# Side-chain changes in a minibinder against a Moorella DUF3990 protein

The binder covers a surface of the DUF3990 domain-containing protein from Moorella that comprises a hydrophobic helical face, an adjoining lysine- and arginine-rich loop, and a patch of tryptophan and proline side chains. All structures and binding outcomes are computed estimates, and none has been tested experimentally.

Target sequence: MVRVFIGFHGTSKASADMILLDKRFLPSNREDEWLGKGIYFFEDDPDQAIDWCVRARKYKEWAILKTIIEAQEVLDLTRKLEWDMFLSIIKQLQGKMKQTKYKGKRLLNGVAINFICQQFPYEVVRAVFLVPGRSYPYDITNIPPVQIQICVKEERCIKSIEQWRCSNGGF

Starting 75-residue minibinder: VSYEEIQDFLDSSSDAFEKFLDAVYKKKYGEDYEEKIAEEPGDEDDEEAMFSDSMKEYLSAYGVTPKEYLKAIRQ

Modelled complex:
């Protein structure tokens, strides 16, 4: 069954211009990222992508790309059964790790995800994270601020790319 | 992909996983990775060691440490 996502990708204006010209994202160089190797998006939330550009990366000039993503094989960690399965996988891999020269080392989520995706045809990994903050106003509301991240493993899943916004206020 | 297919793979995958880790650590440390791993203290009990450099950079932009972030999740 095909699933469709809208993803927002924040990057430097120079990189965005190259992506739009080529109609392709640049290959990822970081294999142990949050959800492993791939192209990262904030689902349905361009303001999270802007915040990434402004606060995390501190690009002087940035752009937000709106992307349509279609995938059949999704590891969706926002779903209870898939999250429970992922927890079981991580525990088992940690157990195997203890029987190797890597005894005593911590297993990163991205490393575990990369191993599984090497063997199984997941095209997209989707997960929820708490938006970082020094404090949360739980005296006012107990609903936490969250973000959904999408890691696209296969370029073919990217069906369209358009500039949604840039730092100079243009579209 | 069914959960049963993944579980069947995991049951027989220990050698494959160790070889995969060899590649990961060799990329990180170079050809001397086995010596560097043996010299470094273990970090399996360090909850902050589950955070990649990219995650730490993102949290740092908000003035948040990995410990503070985990505390917020546990609320």
């Amino acid at each position: 069954m095909v699933r469709v996502f809208i993803g927002f990708h924040g990057t430097s204006k120079a990189s965005a211009d190259m992506i739009l010209l080529d109609k392709r994202f640049l290959p990822s160089n970081r294999e142990d990222e949050w959800l492993g190797k791939g192209i990262y998006f904030f689902e349905d939330d361009p303001d999270q992508a802007i915040d990434w550009c402004v606060r995390a990366r501190k690009y002087k000039e940035w752009a937000i790309l709106k992307t349509i993503i279609e995938a059949q094989e999704v590891l969706d960690l926002t779903r209870k059964l898939e999250w429970d399965m992922f927890l079981s996988i991580i525990k088992q891999l940690q157990g195997k790790m203890k029987q190797t020269k890597y005894k005593g080392k911590r297993l990163l989520n991205g490393v575990a995800i990369n191993f599984i995706c090497q063997q199984f045809p997941y095209e997209v990994v989707r997960a929820v994270f708490l938006v970082p903050g020094r404090s949360y106003p739980y005296d006012i509301t107990n609903i936490p601020p969250v973000q959904i991240q999408i890691c696209v493993k296969e370029e073919r899943c990217i069906k369209s790319i358009e500039q949604w916004r840039c730092s100079n206020g243009g579209f | 992909v069914s959960y049963e297919e993944i579980q069947d793979f995991l049951d027989s995958s220990s050698d494959a996983f160790e070889k995969f880790l060899d590649a990961v650590y060799k990329k990180k440390y170079g050809e001397d990775y086995e010596e560097k791993i043996a010299e470094e203290p273990g970090d399996e009990d360090d909850e902050e060691a589950m955070f990649s450099d990219s995650m730490k950079e993102y949290l740092s932009a908000y003035g948040v440490t990995p410990k503070e972030y985990l505390k917020a999740i546990r609320q």

Every mutation is in the binder. Each variant is built on and compared with the current lead, initially the starting design. Because mutations arrive in groups, their individual effects can only be inferred.

## Helices 1 and 3 and their flanking residues

Variant 1, p.Tyr3Asn + p.Tyr33Arg + p.Tyr58Phe + p.Tyr62Trp, is less likely to bind, by the model. Binder Phe58 lacks the hydroxyl that bonded to target Gln147, and Trp62 gives up a hydrogen bond to target Asp51 despite covering more surface. Binder Asn3 loses target Leu81 and Glu82, while Arg33 brings positive charge near target Lys101. The lost bonds and charge repulsion may both contribute.

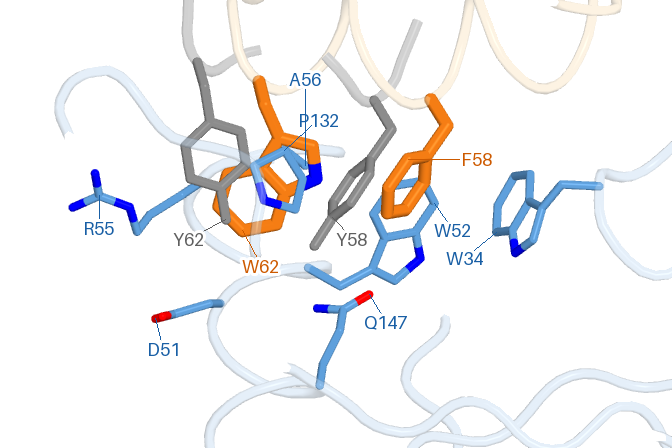
Binder p.Tyr58Phe + p.Tyr62Trp near target Trp34, Asp51, Trp52 and Gln147, with old side chains gray, new ones orange and target residues blue. Each close-up shows one of several predicted models, with close polar atoms joined by dashes; the text follows the consensus of the predictions, so the two can differ.

With p.Ile6Met + p.Phe17Asp, variant 2 is far less likely to bind in the model. Binder Asp17 forms a salt bridge with target Lys96 but abandons target Leu93, Met97 and Leu107, probably a poor exchange in such a nonpolar site. Binder Met6 keeps target Ile89 and Phe120 but loses Met85 and Tyr122.

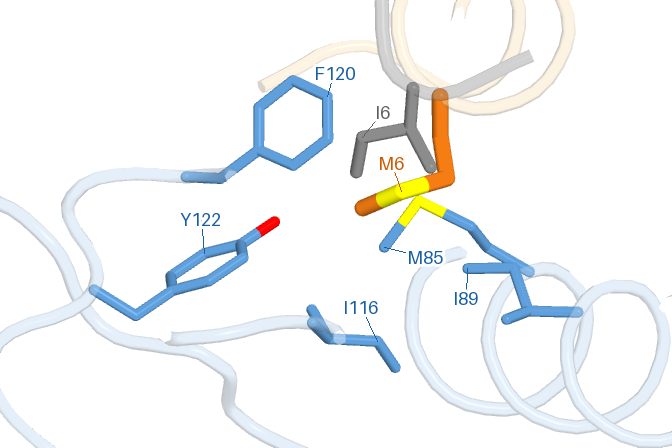
Binder p.Ile6Met beside target Met85, Ile89, Phe120 and Tyr122.

Variant 3, p.Phe9Tyr + p.Asp22Ala + p.Ala49Ile + p.Gly63Ala, lowers the predicted likelihood of binding. Binder Tyr9 and Ile49 keep their predecessors' partners, and Ala63 settles against target Arg134. The clearest loss is at binder position 22, where alanine gives up the salt bridge to target Lys101 and the hydrogen bonds to target Tyr102.

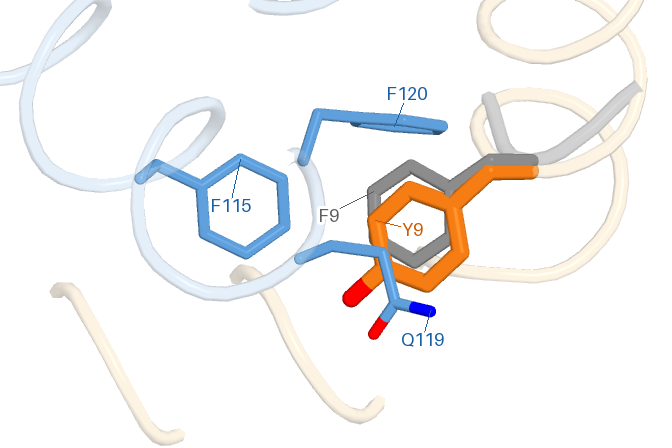
Binder p.Phe9Tyr beside target Phe115, Gln119 and Phe120.

The model rates variant 4, p.Tyr3Trp + p.Ser13Ala + p.Gly42Pro, more likely to bind, and it becomes the current lead. Binder Pro42 rests against target Gly104 and Ala16 now meets target Phe115, although Trp3 retains only target Met85 and Ala13 remains peripheral. The contacts explain little of the gain. Alanine may stabilize helix 1, and proline may stiffen the loop.

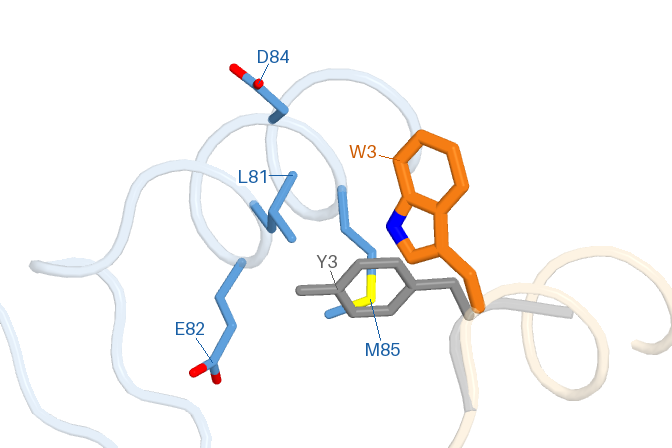
Binder p.Tyr3Trp near target Leu81, Glu82, Asp84 and Met85.

Variant 5 carries p.Ala13Leu + p.Asp43Glu + p.Tyr58Asn + p.Val64Ile and is much less likely to bind, by the model. Binder Leu13 engages target Lys96 and Phe115, Glu43 adds target Lys105, and Ile64 trades target Arg134 for Pro132. The small Asn58, however, loses target Ala56, Pro132 and the Gln147 hydrogen bond. Together with variant 1, this suggests that the site favors both tyrosine's ring and its hydroxyl.

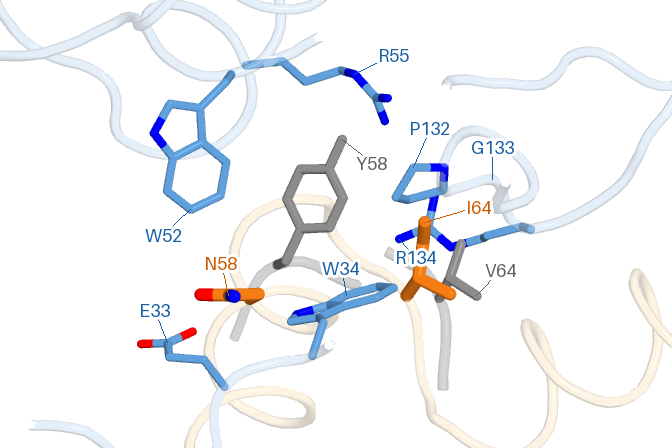
Binder p.Tyr58Asn + p.Val64Ile near target Trp34, Trp52, Pro132 and Gly133.

## The target's basic loop and helical face

Predicted binding is also far less likely for variant 6, p.Val1Lys + p.Asp22Trp + p.Glu34Trp + p.Glu40Trp. The tryptophans replace acidic residues that formed salt bridges with target Lys101 and Lys105. Those at binder positions 34 and 40 still touch the target, but Trp22 finds no consistent partner. Binder Lys1 loses target Pro121 and Tyr122, and the binder sits differently overall. Removing so much complementary charge is a plausible cause.

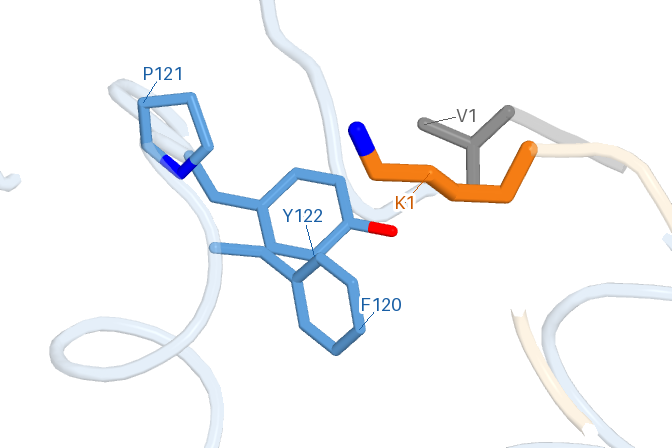
Binder p.Val1Lys near target Phe120, Pro121 and Tyr122, with the old binder superimposed on the new pose.

Variant 7, p.Pro41Met + p.Met55Gln, is more likely to bind, by the model, and takes over as the current lead. Binder Pro41 only grazed target Lys105, whereas Met41 lies against it and makes a backbone hydrogen bond to it. Binder Gln55 preserves contact with target Trp34. A better loop fit may outweigh the lost salt bridge between binder Glu40 and target Lys105.

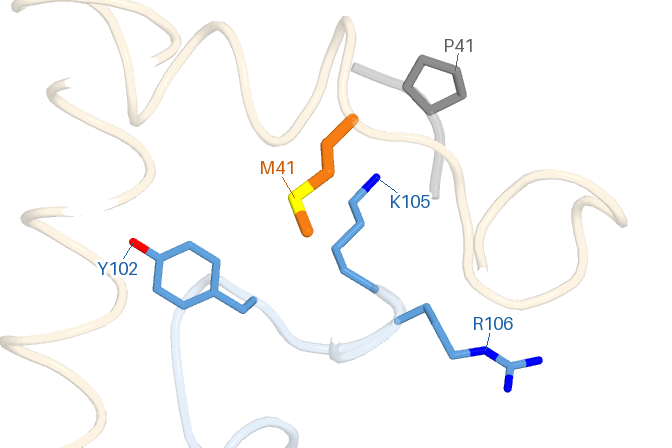
Binder p.Pro41Met near target Tyr102, Lys105 and Arg106, with the old binder overlaid on the new pose.

For variant 8, p.Phe9Arg + p.Phe17Tyr + p.Tyr25Glu + p.Gln55Met, the model makes binding less likely. Binder Arg9 loses target Phe115 and Gln119, while Tyr17 gains target Ala112 but loses Lys96 and Leu107. Binder Glu25 still meets target Tyr102, and Met55 adds target Glu33. The hydrophobic face may accommodate the two phenylalanines better than these more polar replacements.

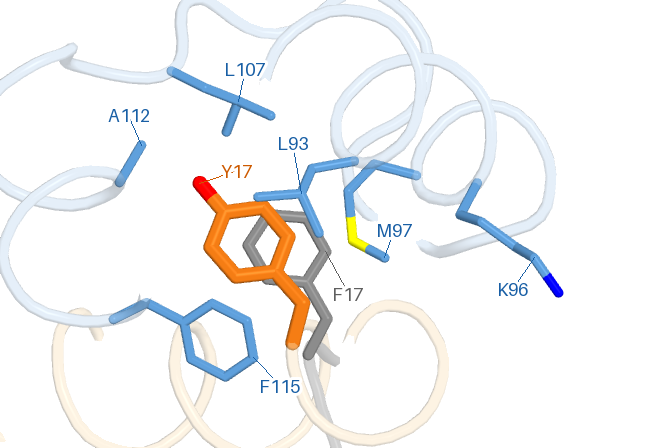
Binder p.Phe17Tyr among target Leu93, Met97, Leu107, Ala112 and Phe115.

Variant 9, p.Glu44Ile + p.Glu68Gln, is about as likely to bind as the current lead in the model and is not carried forward. Binder Ile44 reaches target Gln94 and preserves the backbone-to-backbone hydrogen bond with target Gly104, which may explain the tolerance. Binder position 68 gives up only a marginal contact with target Arg134.

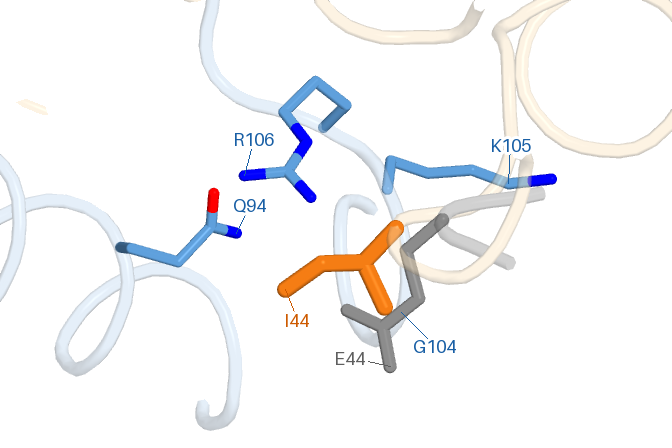
Binder p.Glu44Ile near target Gln94, Gly104, Lys105 and Arg106.

## Chain termini and the middle of helix 1

The combination p.Val1Tyr + p.Ser14Glu + p.Ile73Thr + p.Gln75Phe leaves variant 10 less likely to bind, by the model. Binder Tyr1 loses target Glu73 and Tyr122, and Glu14 touches target Lys96 without serine's hydrogen bond or a new salt bridge. Binder Thr73 and Phe75 lie against target Leu130 and Tyr138, respectively, apparently without compensating.

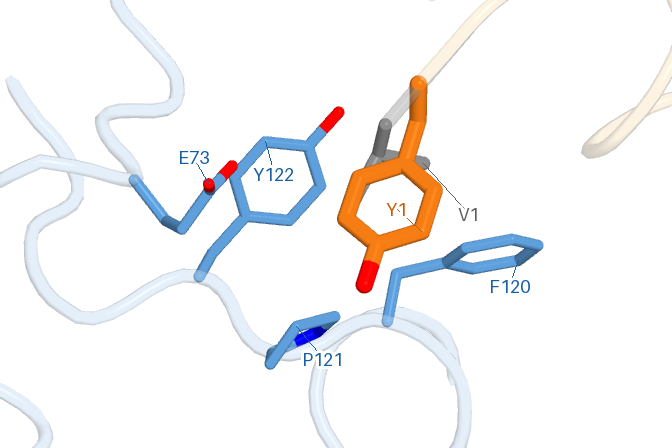
Binder p.Val1Tyr near target Glu73, Phe120, Pro121 and Tyr122.

Variant 11, p.Glu5Gln + p.Phe20Glu + p.Val24Phe + p.Tyr33Trp, raises the modeled likelihood of binding and becomes the current lead. Binder Phe24 spans target Glu31, Asp32, Leu108 and Val111, where valine made only glancing contact. Binder Glu20 gives up target Val111 and Asn114 but hydrogen-bonds to Gln118. Aromatic bulk thus moves one helical turn, perhaps to a better-fitting site. Binder Trp33 leans on target Lys101, while Gln5 stays peripheral.

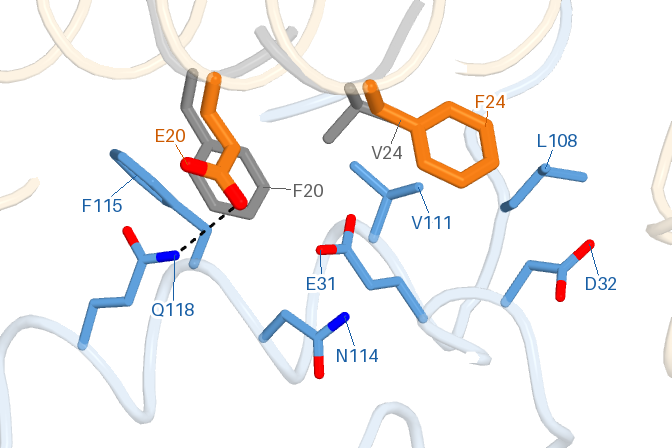
Binder p.Phe20Glu + p.Val24Phe near target Glu31, Asp32, Leu108, Val111, Phe115 and Gln118.

Variant 12, p.Tyr25Phe + p.Ala49Thr + p.Met50Leu, is predicted to be far less likely to bind. Binder Phe25 adds target Met97 and Lys105, and Thr49 and Leu50 both stay against target Arg106, the threonine adding a hydrogen bond. Nearby, binder Leu21 and Asp22 lose backbone hydrogen bonds to target Tyr102. That disturbance may matter, but the contacts do not readily explain so large a drop.

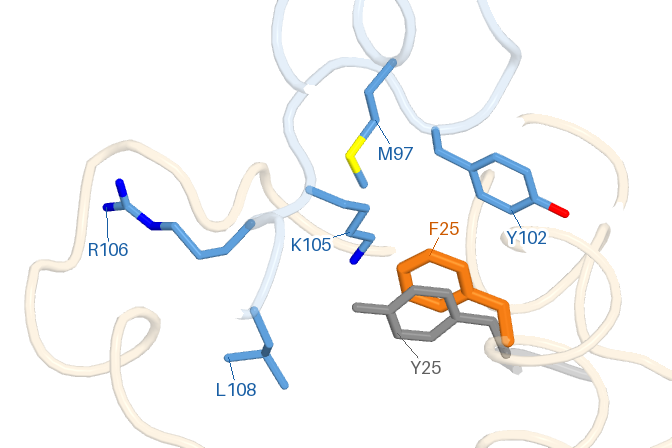
Binder p.Tyr25Phe near target Met97, Tyr102, Lys105 and Leu108.

By the model, p.Ile6Val + p.Asp22Tyr makes variant 13 much less likely to bind. The shorter binder Val6 keeps target Ile89 but loses Met85 and Phe120. Binder Tyr22 only brushes target Tyr102 and cannot form a salt bridge with Lys101. As with alanine and tryptophan, the result suggests a need for aspartate's charge and hydrogen bonding.

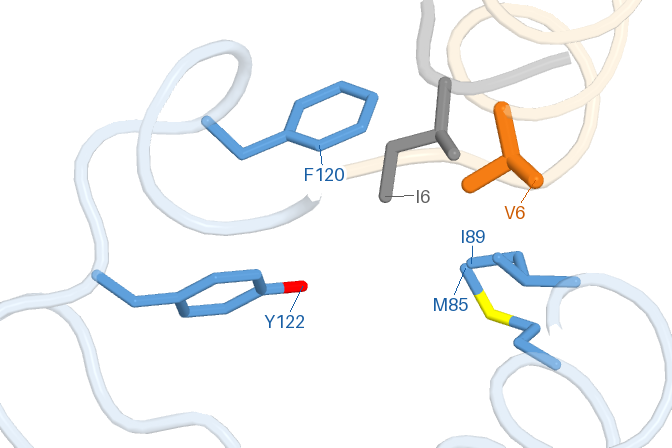
Binder p.Ile6Val beside target Met85, Ile89, Phe120 and Tyr122.

## Polar margins and hydrophobic patches

Variant 14, p.Lys27Arg + p.Ala38Gln + p.Asp53Ser, is far less likely to bind in the model. Binder Arg27 preserves the salt bridge to target Glu31, Gln38 bonds to the backbone of target Lys101, and Ser53 switches hydrogen-bond partner from target Asp32 to Arg30. Binder Leu10 and Phe24 lose target Leu93 and Leu108, respectively, but the size of the decline remains unexplained.

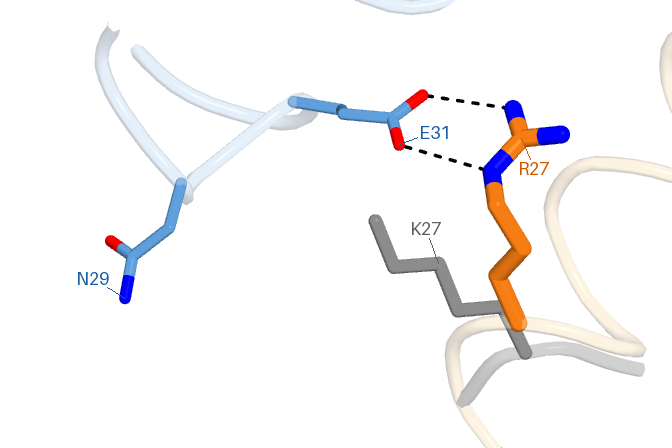
Binder p.Lys27Arg beside target Asn29 and Glu31.

Binding is predicted to be less likely for variant 15, p.Val1Trp + p.Ile6Leu + p.Gln55Phe + p.Gly63Glu. Binder Phe55 adds target Phe129, and Glu63 forms salt bridges with target Lys58 and Arg134. However, binder Trp1 loses target Pro121, Leu6 retains only target Ile89, and Leu59 and Tyr69 lose target Trp34. Isoleucine's particular shape may matter at position 6, since all its replacements lose target Met85.

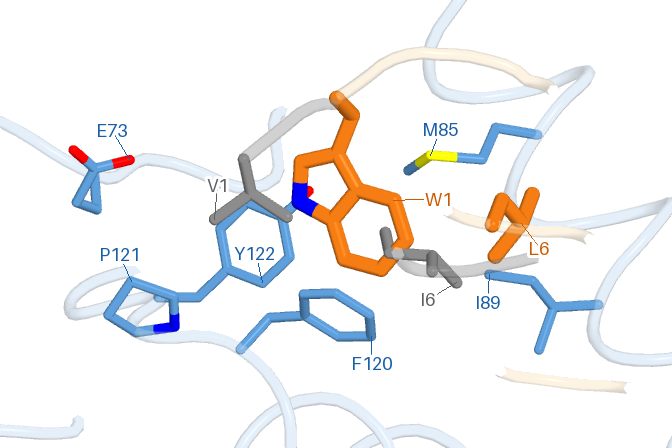
Binder p.Val1Trp + p.Ile6Leu near target Met85, Ile89, Phe120, Pro121 and Tyr122.

## What the target favors

The best design overall is variant 11, which also carries the mutations of variants 4 and 7. By the model, it is far more likely to bind than the starting design, and its interface is predicted with confidence.

Final sequence: VSWEQIQDFLDSASDAFEKELDAFYKKKYGEDWEEKIAEEMPDEDDEEAMFSDSQKEYLSAYGVTPKEYLKAIRQ

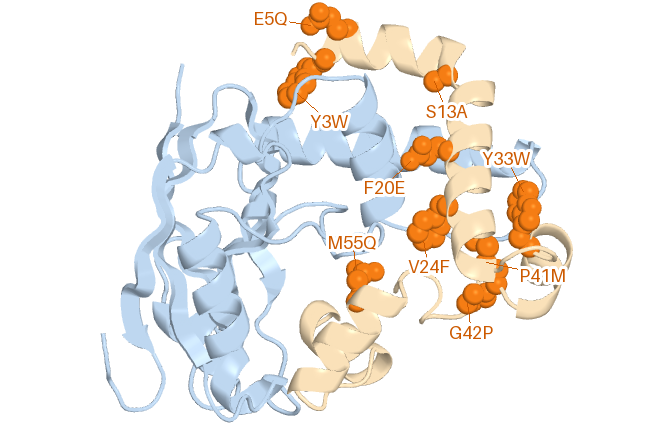
The final complex, with the target pale blue, the binder pale orange and side chains that differ from the start as orange spheres.

The predictions favor a nonpolar stripe along the binder's first helix: compact Val1, branched Ile6, and aromatic Phe9 and Phe17, covering target Met85, Ile89, Leu93, Phe115 and Phe120. They also favor a ring at binder position 24, against target Leu108 and Val111, in combination with a polar Glu20.

At the basic loop, the preferred arrangement has binder Asp22 pairing with target Lys101 and Tyr102, Tyr25 against target Tyr102, and Met41 along target Lys105. On helix 3, binder Tyr58 supplies a ring for target Trp34, Trp52 and Pro132 and a hydroxyl for Gln147, with binder Tyr62 alongside.

Although no mutation is tested alone, the predictions argue against charge in the nonpolar stripe, bulk at position 1, and replacing binder Ile6, Asp22 or Tyr58, even with a similar residue at position 6 or 58. Added contacts are an unreliable guide when established ones are lost in exchange.